Side-chain swaps in a minibinder against an SCP2 domain-containing protein

The binder covered a largely acidic surface of its target, an SCP2 domain-containing protein. On one side lay a helix lined with carboxylates, and beside it lay strands bearing more acidic residues, a hydrophobic patch and an arginine. The binder, an 88-residue miniprotein, met this surface mainly with its first two helices. Structures and binding effects alike were computed with a model, not measured.

Target sequence: MSEMTSIEISAEVRDRLNHLRVHPRETYSDLLSRLASRVQTEQPSWRVPLIYVRIQGTIRELERPIEISIEMDGEEYILYNHEYRLLAAAPDLSQGLKDIVDEFEENWDDFVLQDESTLLAGALELKEKLLSLLPGEA

Starting binder sequence: MRLVVERSDFREFRRVLRRAVFNGAATTEEGEELADVLFEALRIARRAVVEDDTIYYYDRDGEYLGRVEIPFSDAEREILEAIRRARR

A model of the two together, with the target as the first chain:
């Protein structure tokens, strides 16, 4: 059976782990075991550049490509980029990338095209990041 | 009544949550952390269940992954109620 040990972690790391709990009574041992198992089963994983996106129905070339991470989860590909809040799950990569482009357009509509007075700090940061990808848009 | 969302519908679910998080919960530093937690939760989950102000996540085998409590505003509750009615 499992031997019990202890580890020291910073308060910052502890706080981050607390946000990953699946229920309030989950022990750190159970949480860490679950995360370690997840990491060991997430293969293969790779990245592709996203170069073209769509905004307001028009295809645009990004000032710089953004990296889309791709993982397999069962029968589906999971495509994501955390920085730009892009996430899709699809049975094939072509559909997944199409979904990512759709989500980019939706993020553009929700954060870039909205009046700044209606956006909060996190949303304003995302808006600035998105605008940096297409600097001719204002 | 509770709302059950399969991963095939997470894109639609994320559209609703995006409004709730960035128009209400994202008024504070806690809101930004909430957005990060929701993103990672929906990346790994296969099913989400919304009951009241809590979203519960489950993997492909039905194992419970976690939960997030969202301090919804009145406007955000109206959006969630509309989604629940549409999915009945």
């Amino acid at each position: 059976m499992s031997e019990m040990t202890s580890i020291e972690i910073s308060a910052e790391v502890r706080d981050r782990l607390n946000h990953l709990r699946v229920h309030p009574r989950e022990t750190y041992s159970d949480l860490l075991s679950r995360l370690a198992s997840r990491v060991q089963t997430e293969q293969p994983s790779w990245r592709v550049p996203l170069i073209y996106v769509r905004i307001q129905g028009t295809i645009r070339e990004l000032e710089r490509p953004i990296e889309i991470s791709i993982e397999m989860d069962g029968e589906e590909y999971i495509l994501y980029n955390h920085e730009y809040r892009l996430l899709a799950a699809a049975p094939d990569l072509s559909q997944g990338l199409k979904d990512i482009v759709d989500e980019f357009e939706e993020n553009w509509d929700d954060f870039v095209l909205q009046d700044e007075s209606t956006l909060l700090a996190g949303a304003l940061e995302l808006k600035e990041k998105l605008l940096s990808l297409l600097p001719g848009e204002a | 009544m509770r709302l059950v969302v399969e991963r095939s519908d997470f894109r639609e679910f994320r559209r609703v949550l995006r409004r709730a998080v960035f128009n209400g919960a994202a008024t504070t530093e806690e809101g930004e952390e909430l957005a990060d937690v929701l993103f990672e939760a929906l990346r790994i989950a296969r099913r989400a269940v919304v009951e009241d102000d809590t979203i519960y996540y489950y993997d492909r085998d039905g194992e419970y992954l976690g939960r997030v409590e969202i301090p919804f505003s009145d406007a955000e509750r109206e959006i969630l109620e509309a989604i629940r009615r549409a999915r009945r």

In the starting design, binder helix 1 presented R7 to target D73 and E76, and R11, R14, R15 and R18 to the acidic helix spanning target D102 to D110. Binder F22 rested on target F111. From helix 2, binder F39 lay on the patch around target Y80 and L87, while D36 and R43 paired with target R85 and E71, respectively. Each trial made swaps in the reference, meaning the best binder so far, and was compared with it.

Trial 1. The swaps G24F, A26L and R43K were predicted to diminish binding. Binder R43 had formed a salt bridge with target E71 and lain against Y80 and L87, whereas binder G24 and A26 had only grazed target L120. Lysine keeps the charge but lacks arginine's broad guanidinium group, which may have mattered. The variant could not be placed reliably, however, and no single swap could be blamed.

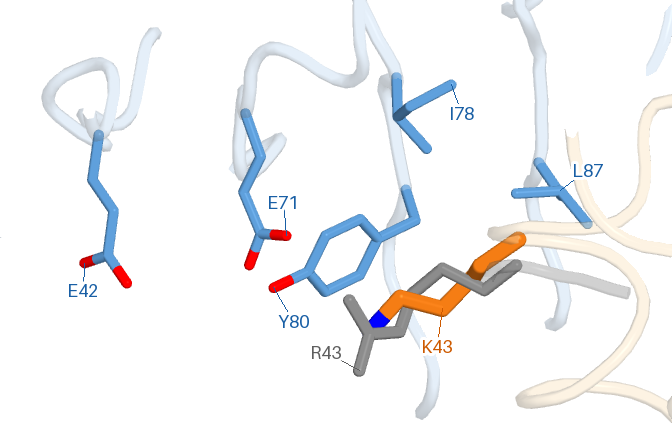
R43K near target E71, Y80 and L87, with the old side chain in gray, the new one in orange and target residues in blue. Each close-up shows one of several predicted models, with close polar atoms joined by dashes; the text follows the consensus of the predictions, so the two can differ.

Trial 2. T28P alone gave a far poorer predicted binder. Binder T28, in helix 2, had made no lasting contact with the target, and the model found no dependable arrangement for the variant. Proline restricts the backbone and removes an amide hydrogen, but the contacts did not explain the loss.

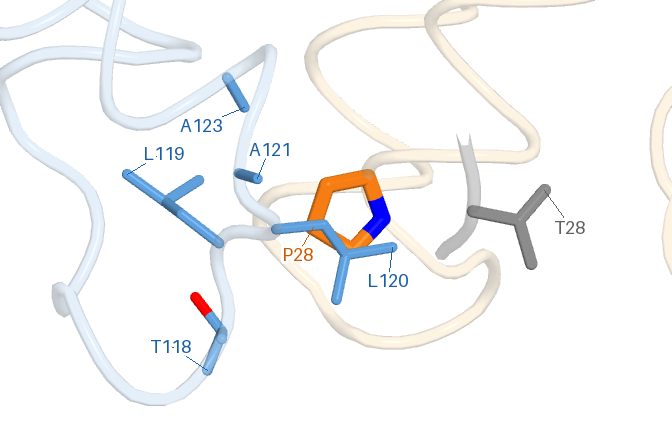
T28P, with the variant overlaid on the earlier design's pose, near target L120, A121 and A123.

Trial 3. With R14M, D36S and R43T, the design was much less likely to bind, by the model. Each swap removed a charged partner of the target: R14 had paired with target E103, D36 with target R85 and R43 with target E71. Neutral replacements cannot form these salt bridges, a plausible cause of the decline, although their separate costs were unknown and the new interface was unresolved.

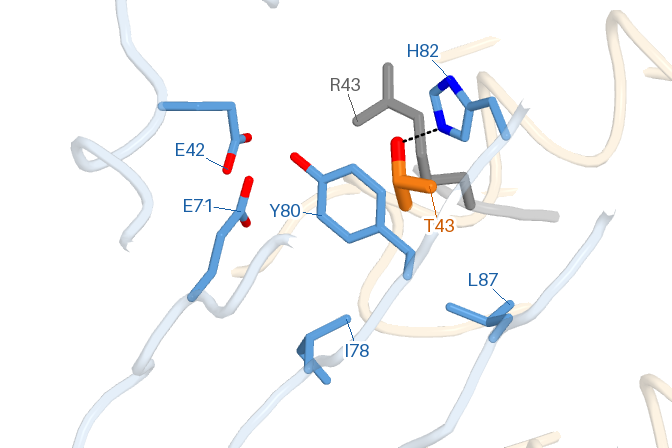
R43T among target E71, Y80, H82 and L87.

Trial 4. A26G, D36T and L65A together made a poorer predicted binder, with no trustworthy placement. Binder D36 had hydrogen-bonded to target H82 and paired with target R85; binder A26 and L65 had only brushed the target. Threonine lacks the charge that suits an arginine partner, though a more flexible loop or a smaller side chain in strand 4 could also have contributed.

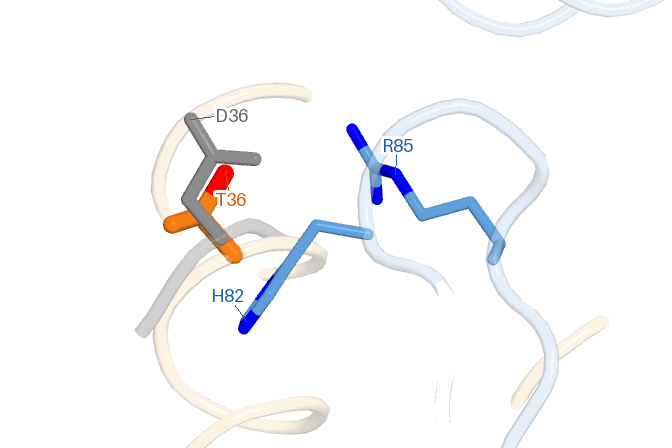
D36T beside target H82 and R85.

Trial 5. The combination of A35R, V37L and F39M was predicted to diminish binding sharply, and its position on the target was uncertain. Binder F39 had nestled among target Y80, H82, R85, L86 and L87, where a flexible methionine may fit less well than a flat ring. A35R also put a positive charge at a position bordering target R85, inviting repulsion. Binder V37 had no regular contact.

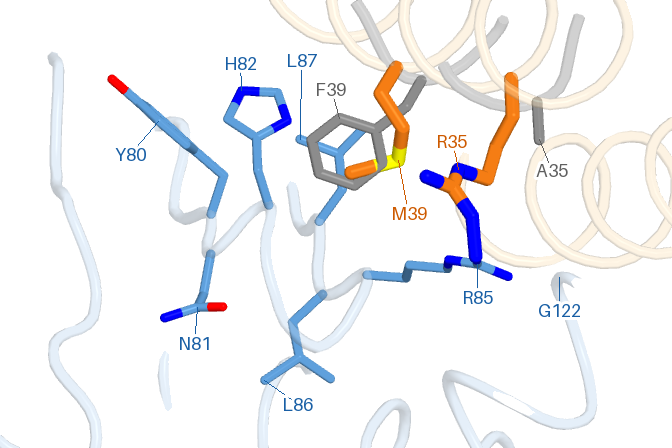
F39M and A35R with target Y80, H82, R85, L86 and L87.

Trial 6. R7F, E32D and V37F yielded a much poorer predicted binder. Binder R7 had formed salt bridges with target D73 and E76 and a hydrogen bond to the D73 backbone, none of which a phenylalanine side chain can supply. E32D kept a negative charge at a position near target E125. Loss of the arginine was a likely factor, but no reliable complex emerged to support this.

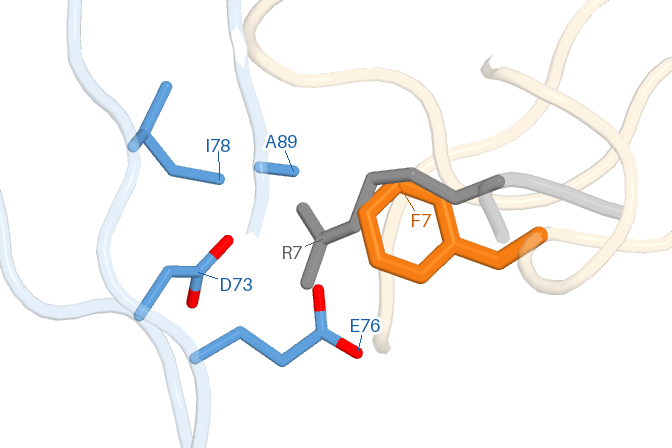
R7F near target D73, E76, I78 and A89.

Trial 7. After F22L, A26L and A35M, the model rated binding far less likely. Binder F22 had rested against target F111, G122 and A123, and the two alanines had lightly touched target L120 and R85. The swaps shrank one side chain and enlarged two at the margins of the interface. With the variant's placement unsettled, the contacts did not reveal which change mattered.

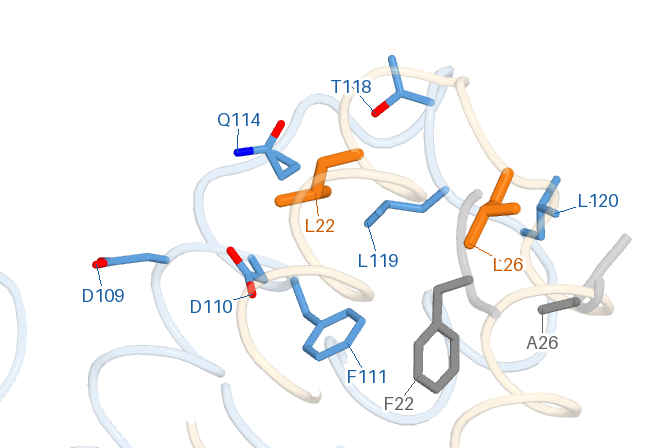
F22L and A26L, with the variant overlaid on the earlier design's pose, near target D110, F111 and L120.

Trial 8. G24S was predicted to boost binding, and the variant replaced the starting design as the reference. The serine, at the end of helix 1, grazed target L120 just as glycine had. Nearby, binder T28 gained a hydrogen bond to the backbone of target A121 and contact with G122, while binder R18 lost its salt bridge to target D110. Serine is less flexible than glycine and may have acted indirectly, by settling the turn into helix 2.

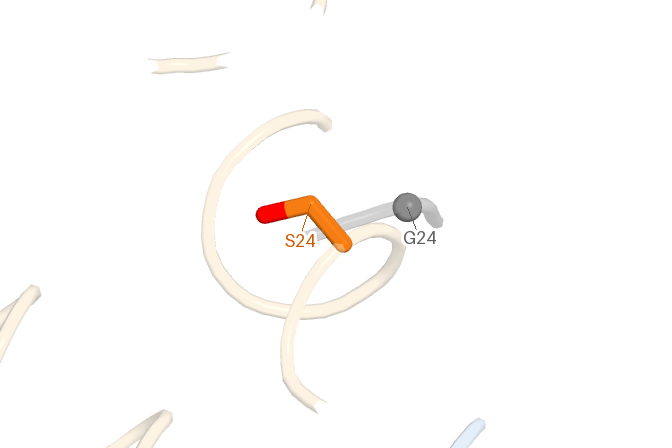
G24S, with no target residue close enough to be drawn.

Trial 9. F22Y, E32R and A35E produced a better predicted binder, and all three were carried forward. Binder E32 had sat near the like charge of target E125, whereas R32 formed a salt bridge with it. Binder E35 lay against target R85 and paired with its charge, which alanine could not do, and Y22 kept the contacts of phenylalanine. Elsewhere, binder R11 gained contacts with target D99 and E103, while binder R14 and T28 each lost a hydrogen bond to the target backbone. Better charge matching was a reasonable explanation, although no swap was tested alone.

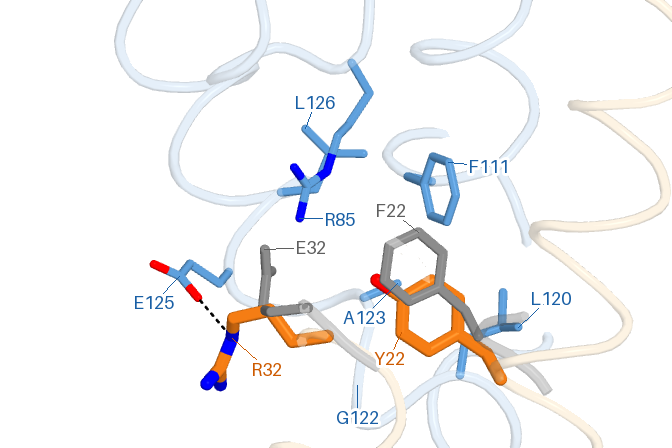
F22Y and E32R with target R85, F111, G122, A123 and E125.

Trial 10. Y22V, F39V and E40N were predicted to diminish binding greatly. Binder Y22 had covered target F111, and F39 the patch around target L87, while E40 had only skimmed target H82. Valine is short and less suited to helices, so replacing both rings may have cost packing and helix stability. The model offered no firm structure of this complex.

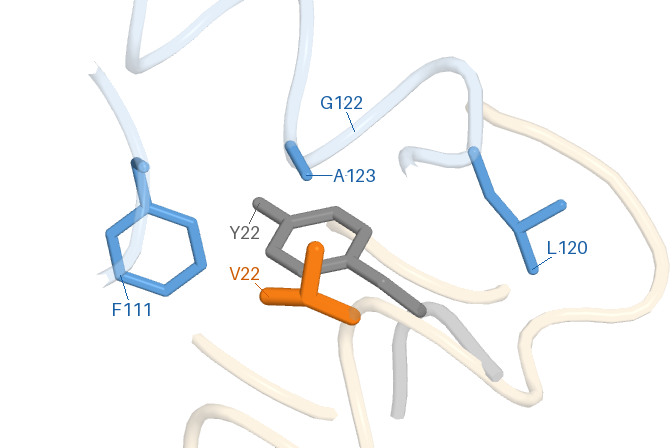
Y22V near target F111, L120, G122 and A123.

Trial 11. Y22L left predicted binding about the same, and the reference kept its tyrosine. Leucine retained contact with target A123 but not with F111 or G122. Binder R14 regained a hydrogen bond to the backbone of target L87, and binder R11 lost its salt bridge to target D99. An aromatic ring at position 22 therefore appeared dispensable in this background.

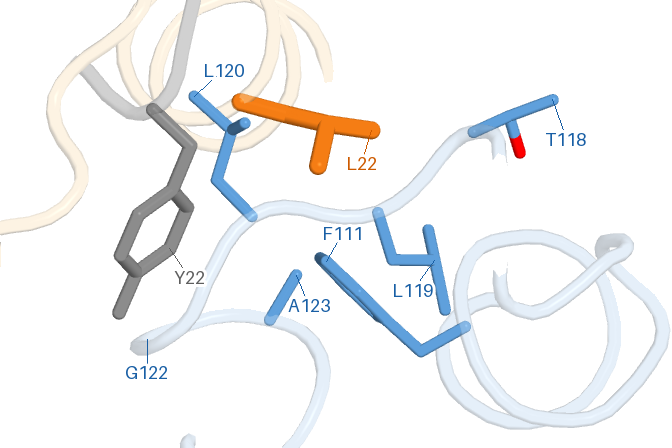
Y22L beside target F111, L120, G122 and A123.

Trial 12. The variant carrying R32H, F39V and L65V was far less likely to bind, by the model, and could not be positioned with confidence. Histidine, shorter and mostly neutral, would be a weak substitute for binder R32 opposite target E125. Binder L65 had made only glancing contacts. Every replacement of binder F39 so far had accompanied a large decline, suggesting a need for its ring, though always alongside other swaps.

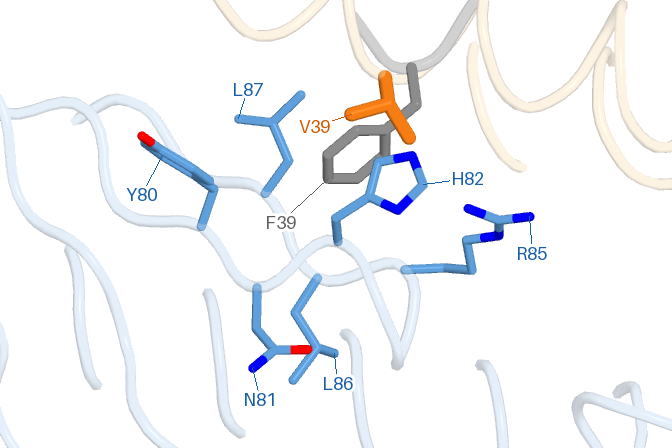
F39V, with the variant overlaid on the earlier design's pose, among target Y80, H82, R85 and L87.

Trial 13. A25I, A26P and T28P gave a better predicted binder, which became the reference. In the binder's loop, I25 and P26 made new, light contact around target L120, and binder P28 lay on target A121 where threonine had lain on G122. Binder R14 moved its hydrogen bond from the backbone of target R85 to that of L87. The prolines may have stiffened the turn in a suitable shape. Because T28P alone had fared badly in trial 2, its effect seemed to depend on the surrounding sequence.

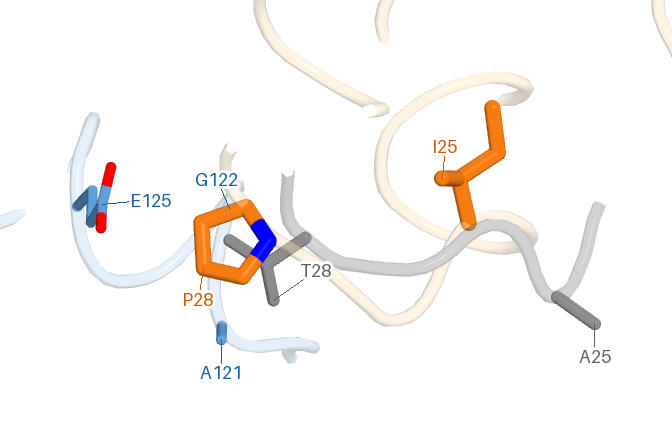
T28P and A25I with target A121, G122 and E125.

Trial 14. The single swap R7L was predicted to diminish binding severely. Leucine still touched target E76 and A89, but the salt bridges to target D73 and E76 were gone. Binder R46 also lost its hydrogen bond to the target D73 backbone, and new contacts from binder R18 and Y22 did not compensate. In keeping with trial 6, this acidic site appeared to need a positive partner, for which hydrophobic contact was no substitute.

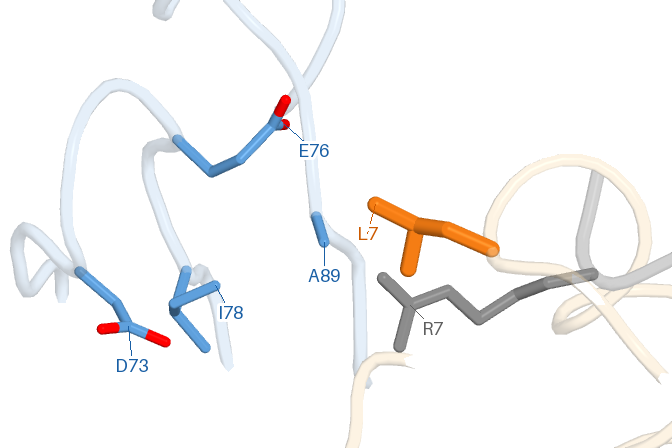
R7L beside target D73, E76, I78 and A89.

Trial 15. Y22I, P26W and R46N resulted in a far poorer predicted binder, which shifted on the target. Binder R46, in strand 2, had held target D73 through a salt bridge and a backbone hydrogen bond; asparagine merely grazed target E76. Binder I22 still met target F111 and A123, but W26 found no lasting partner. Losing a positive charge at the acidic strands, or a proline from the loop, could have been responsible.

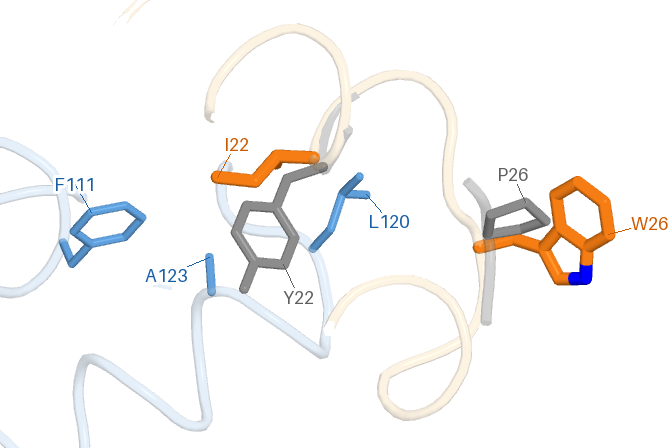
Y22I and P26W, with the old binder overlaid on the new pose, near target F111, L120 and A123.

Trial 16. With R11Y, E35W and D36P, binding became much less likely in the model, and no dependable complex was obtained. Binder R11 had bridged target D99, D102 and E106, while binder E35 and D36 had both paired with target R85. The swaps removed all of these charge pairs and placed a proline within helix 2, and either change might have disrupted the interface.

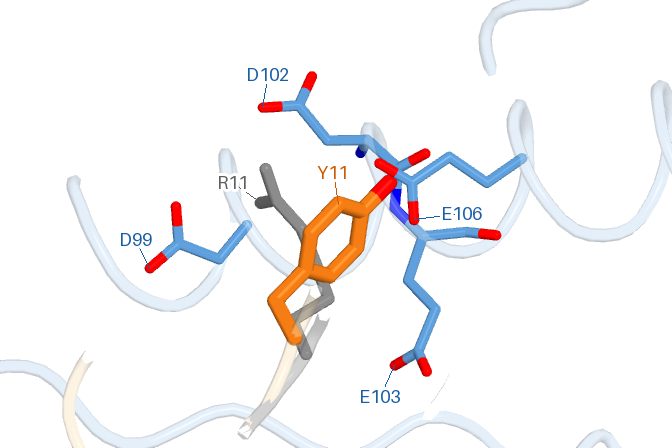
R11Y, with the variant overlaid on the earlier design's pose, near target D99, D102, E103 and E106.

Trial 17. The binder swaps G31A, I70L and E76D were predicted to boost binding and were kept in the reference. None of these positions, in helix 2, a loop and helix 3, made steady contact with the target before or after. The only new contact was between binder R19 and target D110. Alanine favors helices more than glycine and may have steadied helix 2, but the contacts explained little of the gain.

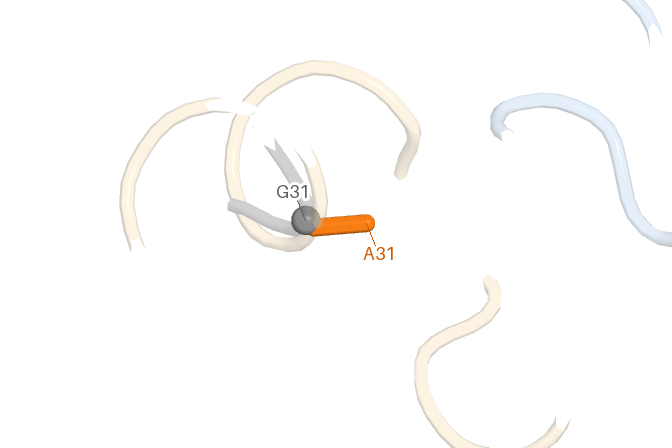
G31A, with no target residue near enough to be shown.

Trial 18. D74E made no appreciable difference to predicted binding and was not adopted. This binder loop position had no persistent target contact with either side chain. The swap kept the charge and added only a methylene group, consistent with the unchanged result.

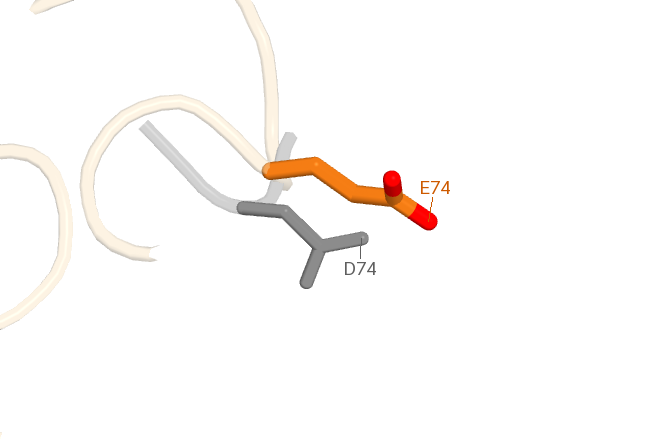
D74E, with the old binder overlaid on the new pose and no target residue close enough to be drawn.

The best design overall came from trial 17. It was a far better predicted binder than the start, had a confidently modelled interface, and carried F22Y, G24S, A25I, A26P, T28P, G31A, E32R, A35E, I70L and E76D.

Final binder sequence: MRLVVERSDFREFRRVLRRAVYNSIPTPEEARELEDVLFEALRIARRAVVEDDTIYYYDRDGEYLGRVELPFSDADREILEAIRRARR

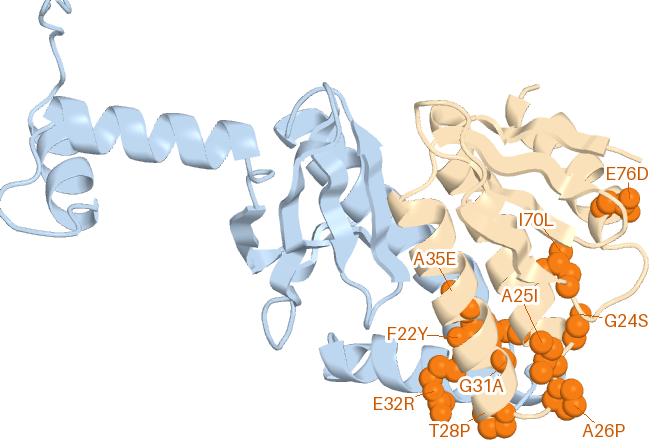
The whole final complex, with the target in pale blue, the binder in pale orange and side chains that differ from the start as orange spheres.

Taken together, the predictions favored matched charges around a hydrophobic center. The clearest case was binder R7, facing target D73 and E76, whose replacement alone caused a large predicted loss. Binder R11, R14, R15, R18 and R19 lined the target's acidic helix, and binder R32, R43 and R46 met target E125, E71 and D73, respectively. Target R85 called for the opposite charge, supplied by binder E35 and D36, while binder F39 covered the patch around target L86 and L87. Support for these positions other than R7 came from contacts and combined swaps only.

At the edge, binder position 22 accepted tyrosine or leucine, and the predictions favored serine at 24 and, in the later background, I25, P26 and P28 as a set. The changes to avoid, by the model, were removing charge from the salt-bridging positions, above all position 7, and combinations that replaced the ring at 39, put a positive charge beside target R85 or introduced proline into the middle of helix 2.